Fitting a minibinder to a charged and aromatic phosphatase surface

A site that sets arginines and lysines beside aromatic rings and leucine poses two chemical problems at once. Charged groups need partners to replace the water they lose, while nonpolar groups need a close fit. Our target, a protein tyrosine phosphatase from Weeksellaceae, offered such a site to a 63-residue minibinder.

The target sequence was MKLAKKHLNLAPILVIISLLSCTTRSLKEHRPEQWAQKITERPFHNLYKVNDSIYRSDRPLDLGFNFLQENKIASVLDLRRKHKDLITVKHSHYKGNLYAVSMKATKVTDKEIIQVLRILKTAPKPILVHCTYGSDRTGVVMAMYRIVFEDWSKDQAIEEMKRGNYDYHWLFHNLIRYIHQSDISYIKEQVLQ

The starting binder was SKEKLGAFLFKNGGLDYDDPDDDDKDIQVDPSLSKQDQYLQFFAMRYAKKNGMTLEQLLAKVQ

Predicted starting complex, target first:
Amino acid sequence: MKLAKKHLNLAPILVIISLLSCTTRSLKEHRPEQWAQKITERPFHNLYKVNDSIYRSDRPLDLGFNFLQENKIASVLDLRRKHKDLITVKHSHYKGNLYAVSMKATKVTDKEIIQVLRILKTAPKPILVHCTYGSDRTGVVMAMYRIVFEDWSKDQAIEEMKRGNYDYHWLFHNLIRYIHQSDISYIKEQVLQ
Amino acid sequence: SKEKLGAFLFKNGGLDYDDPDDDDKDIQVDPSLSKQDQYLQFFAMRYAKKNGMTLEQLLAKVQ
Repeated sequence: MKLAKKHLNLAPILVIISLLSCTTRSLKEHRPEQWAQKITERPFHNLYKVNDSIYRSDRPLDLGFNFLQENKIASVLDLRRKHKDLITVKHSHYKGNLYAVSMKATKVTDKEIIQVLRILKTAPKPILVHCTYGSDRTGVVMAMYRIVFEDWSKDQAIEEMKRGNYDYHWLFHNLIRYIHQSDISYIKEQVLQ
Repeated sequence: SKEKLGAFLFKNGGLDYDDPDDDDKDIQVDPSLSKQDQYLQFFAMRYAKKNGMTLEQLLAKVQ
């Protein structure tokens, strides 16, 4: 494949990206088109494109951060209790912005959600949001993002979190309860103004 | 039961672990289980190991 003229000696990155776009092979029926779309890439086990601005995943390792650099992901938000991205990135070529909001999957609060949603609003894009597995803390954050920024109902957002193949762990009953009980008008006021 | 084990792990910090570390490298889950049951098995084994017990001892404790 002929590469763009600005890219001297570009490896077949465009070919690789095209080959990695294997969404034409449906593994299962009835995935809503607005749900995040799987990106199969070896450094990640749980990488999805939420929209043009936001990605979600399991924790990046050093090769994962190199992939993020190559694909011009401008920001990474770490939801783990310890901000281990600061350590991992030193073994990579990633030069983007690092953000952190420390969360426990067993005890999610409005303060944490508001902080995350403000980062998702204002940080340079595209932004990757992740925890350890990309399933539960990432799941509740992305559910609240859908509700607040995309005006999804609570039921729609919970359905994506539970059934979107992100490996949501049923053990975290509190996350569904948090979403159901959340005051969306209040959270929107704190995040959107 | 699975529910009792899950509730115990939730209450006792068994689900608060972040990254896999050296203690997690030896954890071998049954690949024939459903994916969700593999996660439950993994968290239970991690908790048991961290607390100096076997999985069998943990399961007996939550019965």

Everything said here about binding comes from computed structures and outcomes, not from measurements. Each round was compared with the parent, the best design up to that point.

We began with D18A. The binder's loop residue Asp18 lay against the target's Arg80, formed salt bridges with Arg81 and Arg137, and hydrogen-bonded to the Arg81 backbone. All told, the variant was predicted to bind about as well as the parent, which we kept. Ala18 only grazed the target's Thr132, so an impressive set of polar contacts seemed dispensable in this setting.

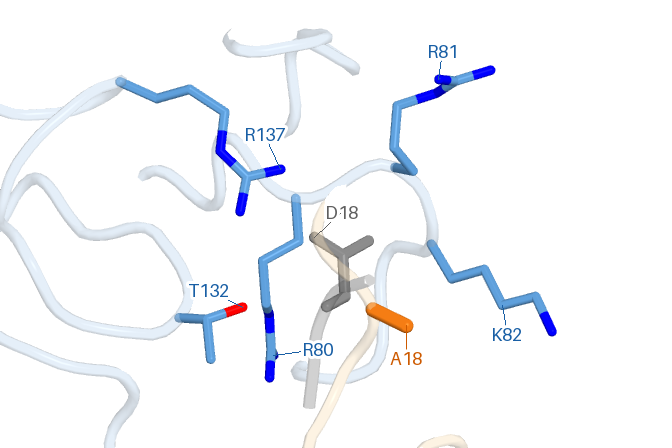
D18A is shown with target Arg80, Arg81, Lys82, Thr132 and Arg137, with the old side chain gray, the new one orange and target residues blue. The close-ups each come from a single predicted structure, whose polar contacts are dashed; only those that persist from model to model count as bonds in the text.

Next came D16E, in the same loop. Asp16 hydrogen-bonded to the target's Thr106 and, through its backbone, to Arg81. With this substitution, computed binding persisted essentially unchanged, and the parent stayed. Glu16 kept a bond to Thr106 and formed a salt bridge with Arg81, suggesting that a longer carboxylate could do similar work.

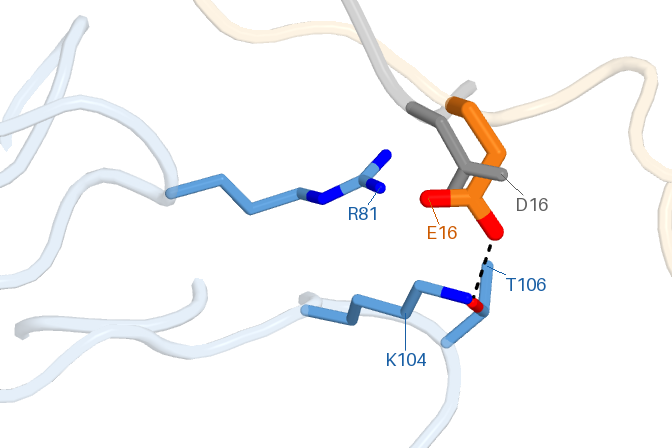
D16E is shown with target Arg81, Lys104 and Thr106.

Round three tried F42Y in the binder's second helix, where Phe42 just brushed the target's Tyr133. Given this change, the binder would likely bind no differently, and it was not adopted. Tyr42 was equally peripheral, its hydroxyl apparently finding nothing to do.

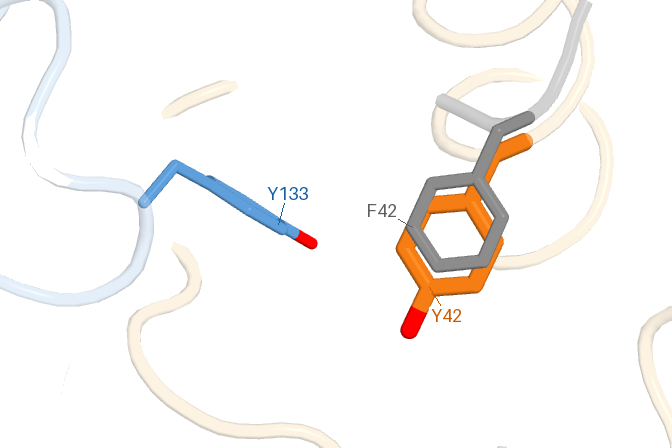
F42Y is shown with target Tyr133.

Round four combined Y39F and L40F in that helix. Tyr39 rested against the target's Asp167 and His169, and Leu40 against Leu171. Altogether, the variant was predicted to bind far more strongly, and it became the parent. Phe39 nestled among the target's Tyr133, His169, Leu171 and Phe172, while Phe40 reached Trp170 as well as Leu171. Better burial of this largely nonpolar patch was a plausible reason, though neither substitution could be credited alone.

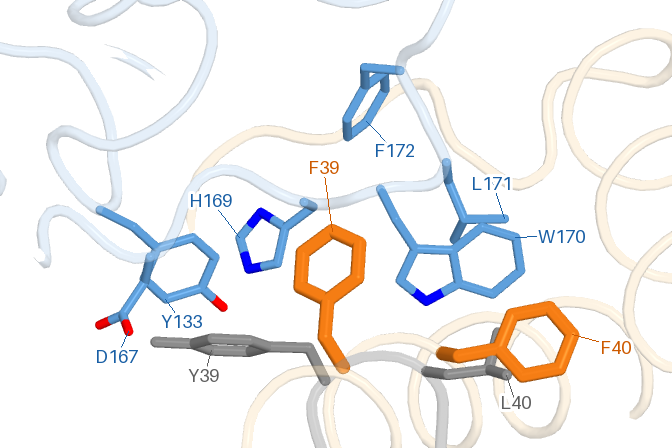
Y39F and L40F are shown with target Tyr133, Asp167, His169, Trp170, Leu171 and Phe172.

We returned to the loop with D19M. Asp19 formed salt bridges with the target's Arg59 and Arg80 and hydrogen bonds with Thr132. When the substitution was applied, modelled binding weakened sharply, and we discarded it. Met19 lay against Arg59 and Lys84 without those polar bonds, and the binder's Tyr17 and Asp18 each lost a hydrogen bond too. Perhaps the long, flexible side chain unsettled the loop.

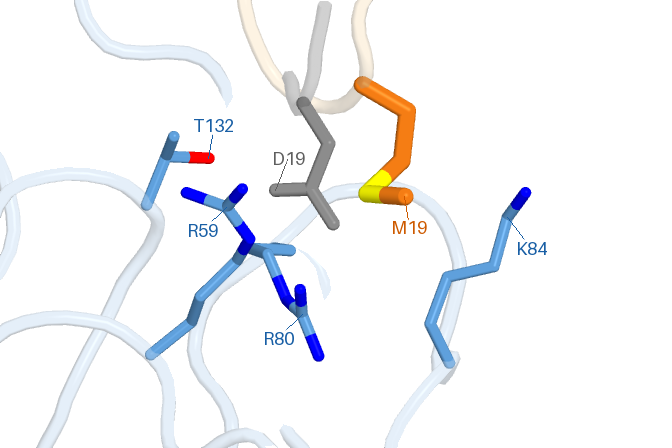
D19M is shown with target Arg59, Arg80, Lys84 and Thr132.

D19P replaced the same aspartate, with its links to Arg59, Arg80 and Thr132. Given proline, the binder was expected to bind better, and this became the parent. Pro19 sat against the target's Thr132 and Tyr133, while the binder's Asp16 gained contact with Lys104 and Thr106, and the Asp18 backbone bonded to Lys84. Methionine and proline both removed the charge, so the difference probably lay in shape: proline's compact ring restricts the backbone and may have held the loop in a useful conformation.

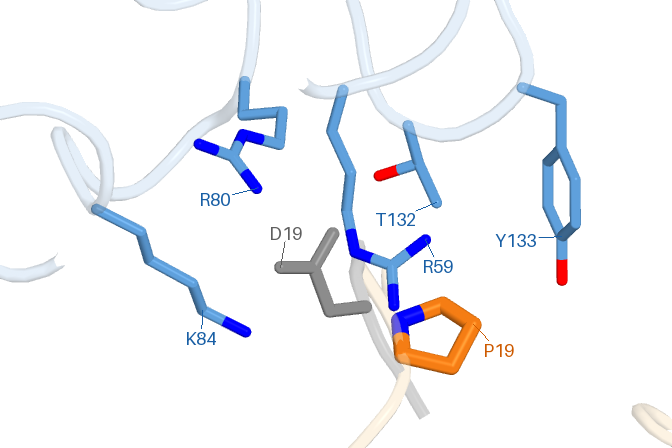
D19P is shown with target Arg59, Arg80, Lys84, Thr132 and Tyr133.

Round seven tested Q36M in the second helix. Gln36 leaned on the target's His169 and Trp170 and hydrogen-bonded to the backbone of Tyr168 and Trp170. On balance, predicted binding was about the same, so glutamine stayed. Met36 kept the packing without the hydrogen bonds, suggesting that those bonds had roughly repaid the cost of taking an amide out of water.

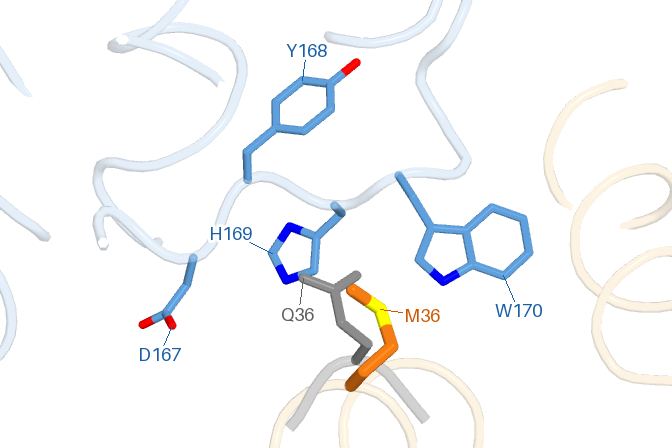
Q36M is shown with target Asp167, Tyr168, His169 and Trp170.

Then came P19F, replacing the proline that touched the target's Thr132 and Tyr133. With this change, computed binding weakened greatly, and proline was retained. Phe19 met Lys82 instead, and the binder's Asp16 lost its hold on Lys104 and Thr106. As with methionine, a large nonpolar side chain here appeared to disturb its neighbors in the loop.

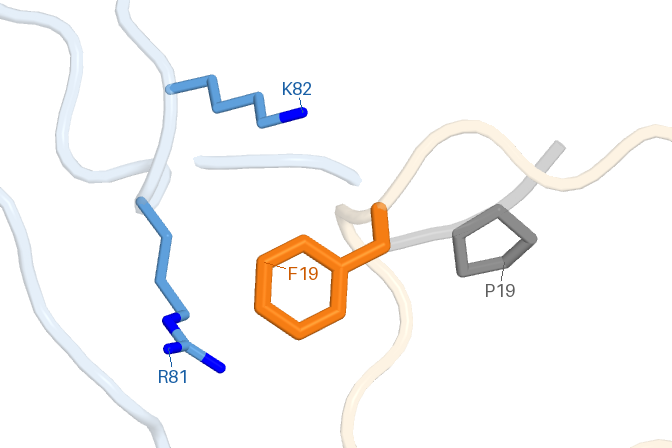
P19F is shown with target Arg81 and Lys82, with the old binder laid onto the new pose.

Round nine made D16A. By now Asp16 contacted the target's Arg81, Lys104 and Thr106, with hydrogen bonds to the arginine and threonine. Given alanine, the binder would likely bind far worse, and we set it aside. No reliable binding arrangement emerged. Since glutamate had been tolerated earlier, the position seemed to need a side chain able to hydrogen-bond to Thr106, probably helped by negative charge.

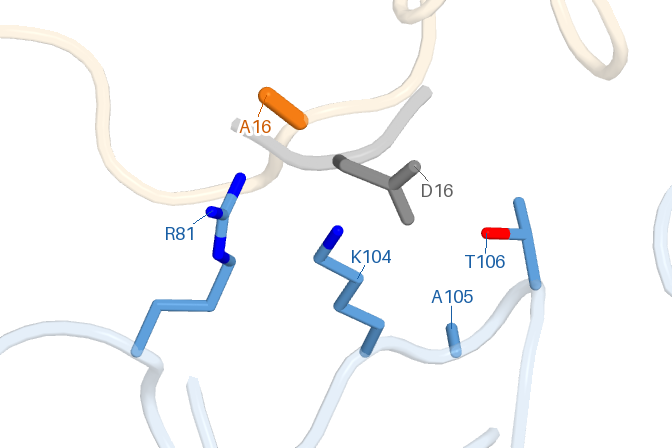
D16A is shown with target Arg81, Lys104, Ala105 and Thr106, with the variant laid onto the earlier design's pose.

Round ten paired F10A with F39Y. Phe10, in the binder's first helix, touched the target's Thr106 and Asn174, while Phe39 sat among Tyr133, His169, Leu171 and Phe172. All told, the variant was predicted to bind far more weakly and was dropped. Its placement on the target was too uncertain to interpret. Removing one ring or adding a hydroxyl to the other could each have been costly, and the pair could not tell us which.

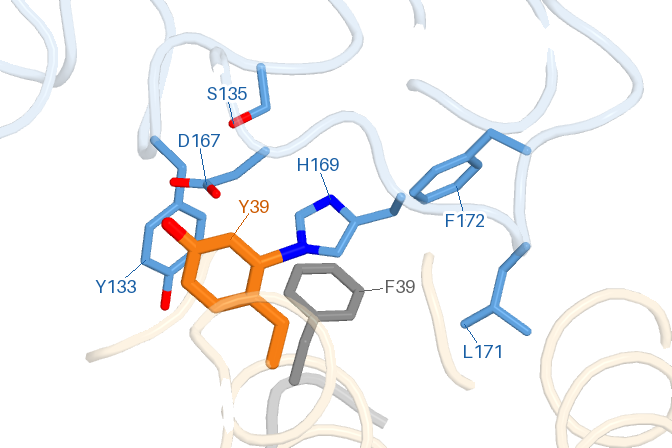
F39Y is shown with target Tyr133, Ser135, Asp167, His169, Leu171 and Phe172.

G6W followed in the first helix, where Gly6 made only a glancing contact with the target's Leu171. Once it was applied, modelled binding fell steeply, and glycine stayed. Trp6 touched Leu171 and His173 and hydrogen-bonded to the Leu171 backbone. However, the binder's Lys2, Leu15 and Asp16 lost contact with Trp170, Leu171 and Lys104, respectively. The bulky indole may have made room by displacing them.

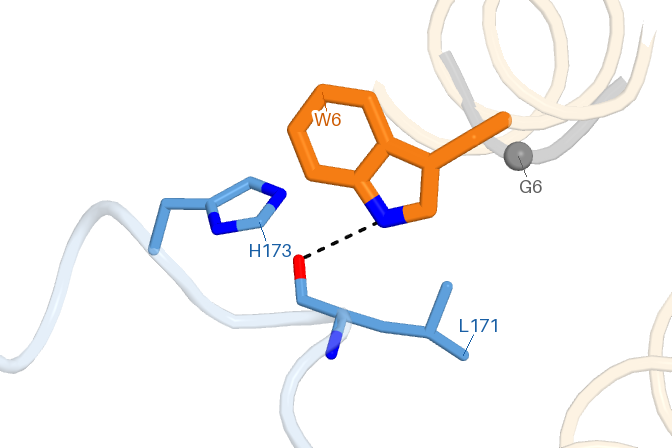
G6W is shown with target Leu171 and His173.

Round twelve combined D21I and F40Y. The loop residue Asp21 formed a salt bridge with the target's Lys84, and Phe40 covered Trp170 and Leu171. With both changes, the binder was expected to bind much worse, so neither was kept. Ile21 moved to the target's Tyr133, Tyr40 retained only Leu171, and the binder's Asp18 and Phe39 also lost contacts. Either the missing charge or the added hydroxyl might have been responsible.

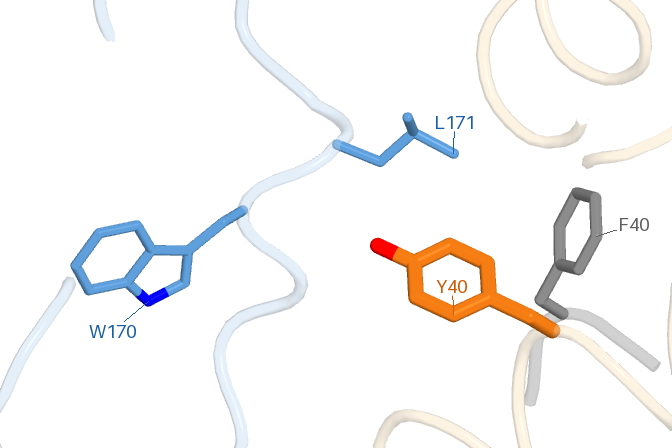
F40Y is shown with target Trp170 and Leu171.

Next was D18L. In this parent, Asp18 lay against the target's Arg80, hydrogen-bonded with Arg81, Lys84 and Thr132, and formed a salt bridge with Arg137. Overall, predicted binding was far weaker, and the variant was rejected. It could not be placed on the target with confidence. Alanine had been tolerated in the starting design, so lost charge alone was an incomplete explanation. Leucine may have been too bulky for this polar spot, or the altered loop may have come to depend on aspartate.

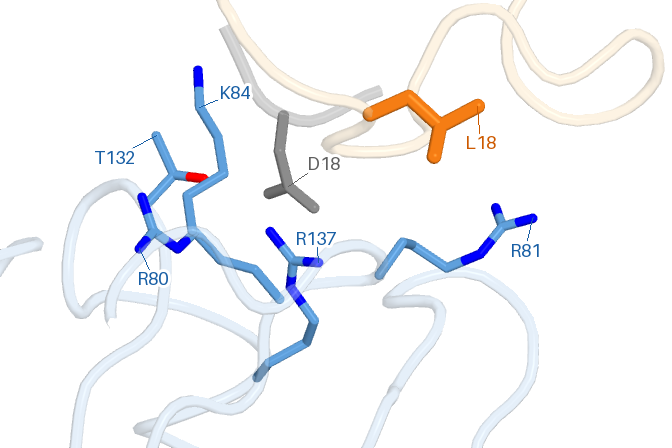
D18L is shown with target Arg80, Arg81, Lys84, Thr132 and Arg137.

Round fourteen joined F10L with F43V. Phe10 rested on the target's Thr106 and Asn174, and Phe43, in the second helix, on Tyr133. When these were applied, computed binding weakened markedly, and the parent stood. Leu10 kept both partners, but Val43 had no lasting contact with the target, and the binder's Pro19 also lost Tyr133. Uncovering that tyrosine was a plausible cause, although a cost from Leu10 could not be excluded.

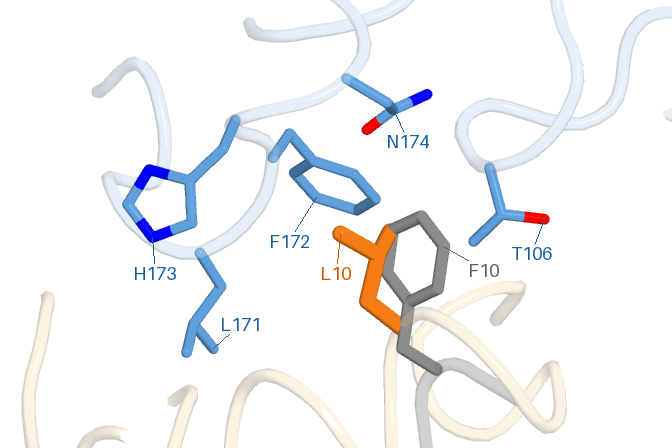
F10L is shown with target Thr106, Leu171, Phe172, His173 and Asn174.

F39L then changed the ring that touched the target's Tyr133, His169, Leu171 and Phe172. Given leucine, the binder would likely bind far worse, so phenylalanine remained. Leu39 reached Tyr133 and His169 but neither of the others. Being nonpolar was apparently not enough, and spanning the patch seemed to require a broad ring.

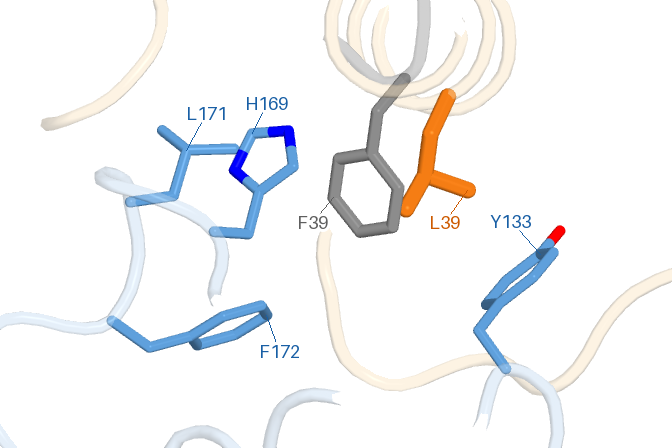
F39L is shown with target Tyr133, His169, Leu171 and Phe172.

Round sixteen tried R46K in the second helix, where Arg46 had no persistent contact with the target. All told, the variant was predicted to bind more strongly, and it became the parent. Lys46 also stayed clear of the target, while the binder's Asp16 gained hydrogen bonds to the backbone of Ala105 and Thr106. Any effect was presumably indirect, and the contacts did not explain it.

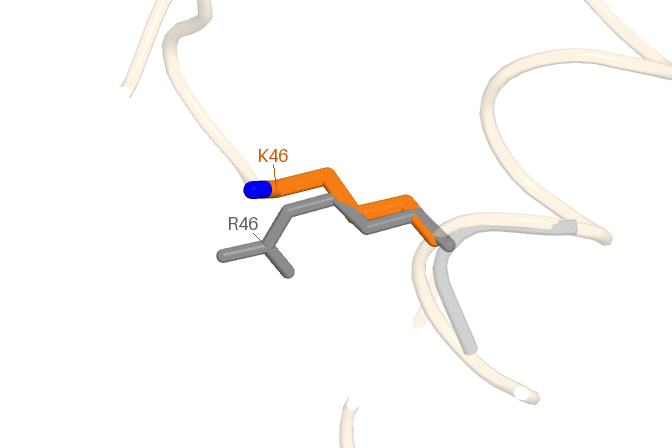
R46K is shown, with no target residue close enough to be drawn.

That design, carrying D19P, Y39F, L40F and R46K, was the best overall. It was predicted to bind far better than the start, with a confidently modelled interface.

Its sequence was SKEKLGAFLFKNGGLDYDPPDDDDKDIQVDPSLSKQDQFFQFFAMKYAKKNGMTLEQLLAKVQ

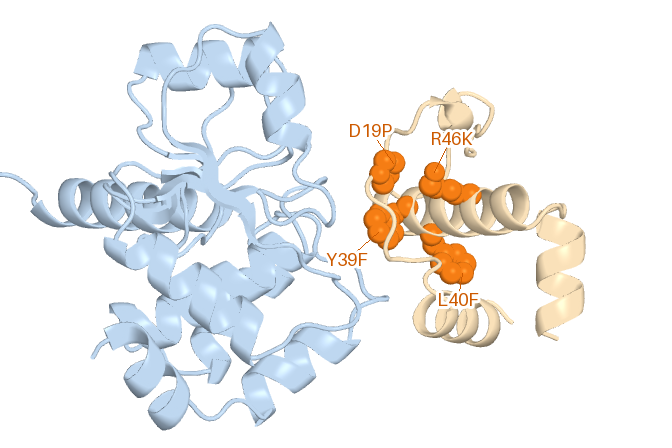
The whole final complex is shown with the target pale blue, the binder pale orange and the side chains that differ from the start as orange spheres.

So what did this target want? On its aromatic side, the predictions favored phenylalanine at binder position 39, spanning the target's Tyr133, His169, Leu171 and Phe172. They also supported keeping Phe40 by Leu171, Phe43 by Tyr133 and Phe10 by Thr106 and Asn174, though those were only changed in pairs.

On its basic side, they favored a carboxylate at binder position 16, facing the target's Thr106 between Arg81 and Lys104, and a compact proline at 19. Asp18 near Arg137 and Asp21 near Lys84 were the safer choices, with less clear evidence that their charges were needed. Binder positions 36 and 42 tolerated the alternatives tried, and lysine was preferred at 46, away from the target.

The predictions argued against alanine at binder position 16, leucine at 39, and bulky nonpolar side chains at 6, 18 or 19, where added size tended to cost the contacts already in place.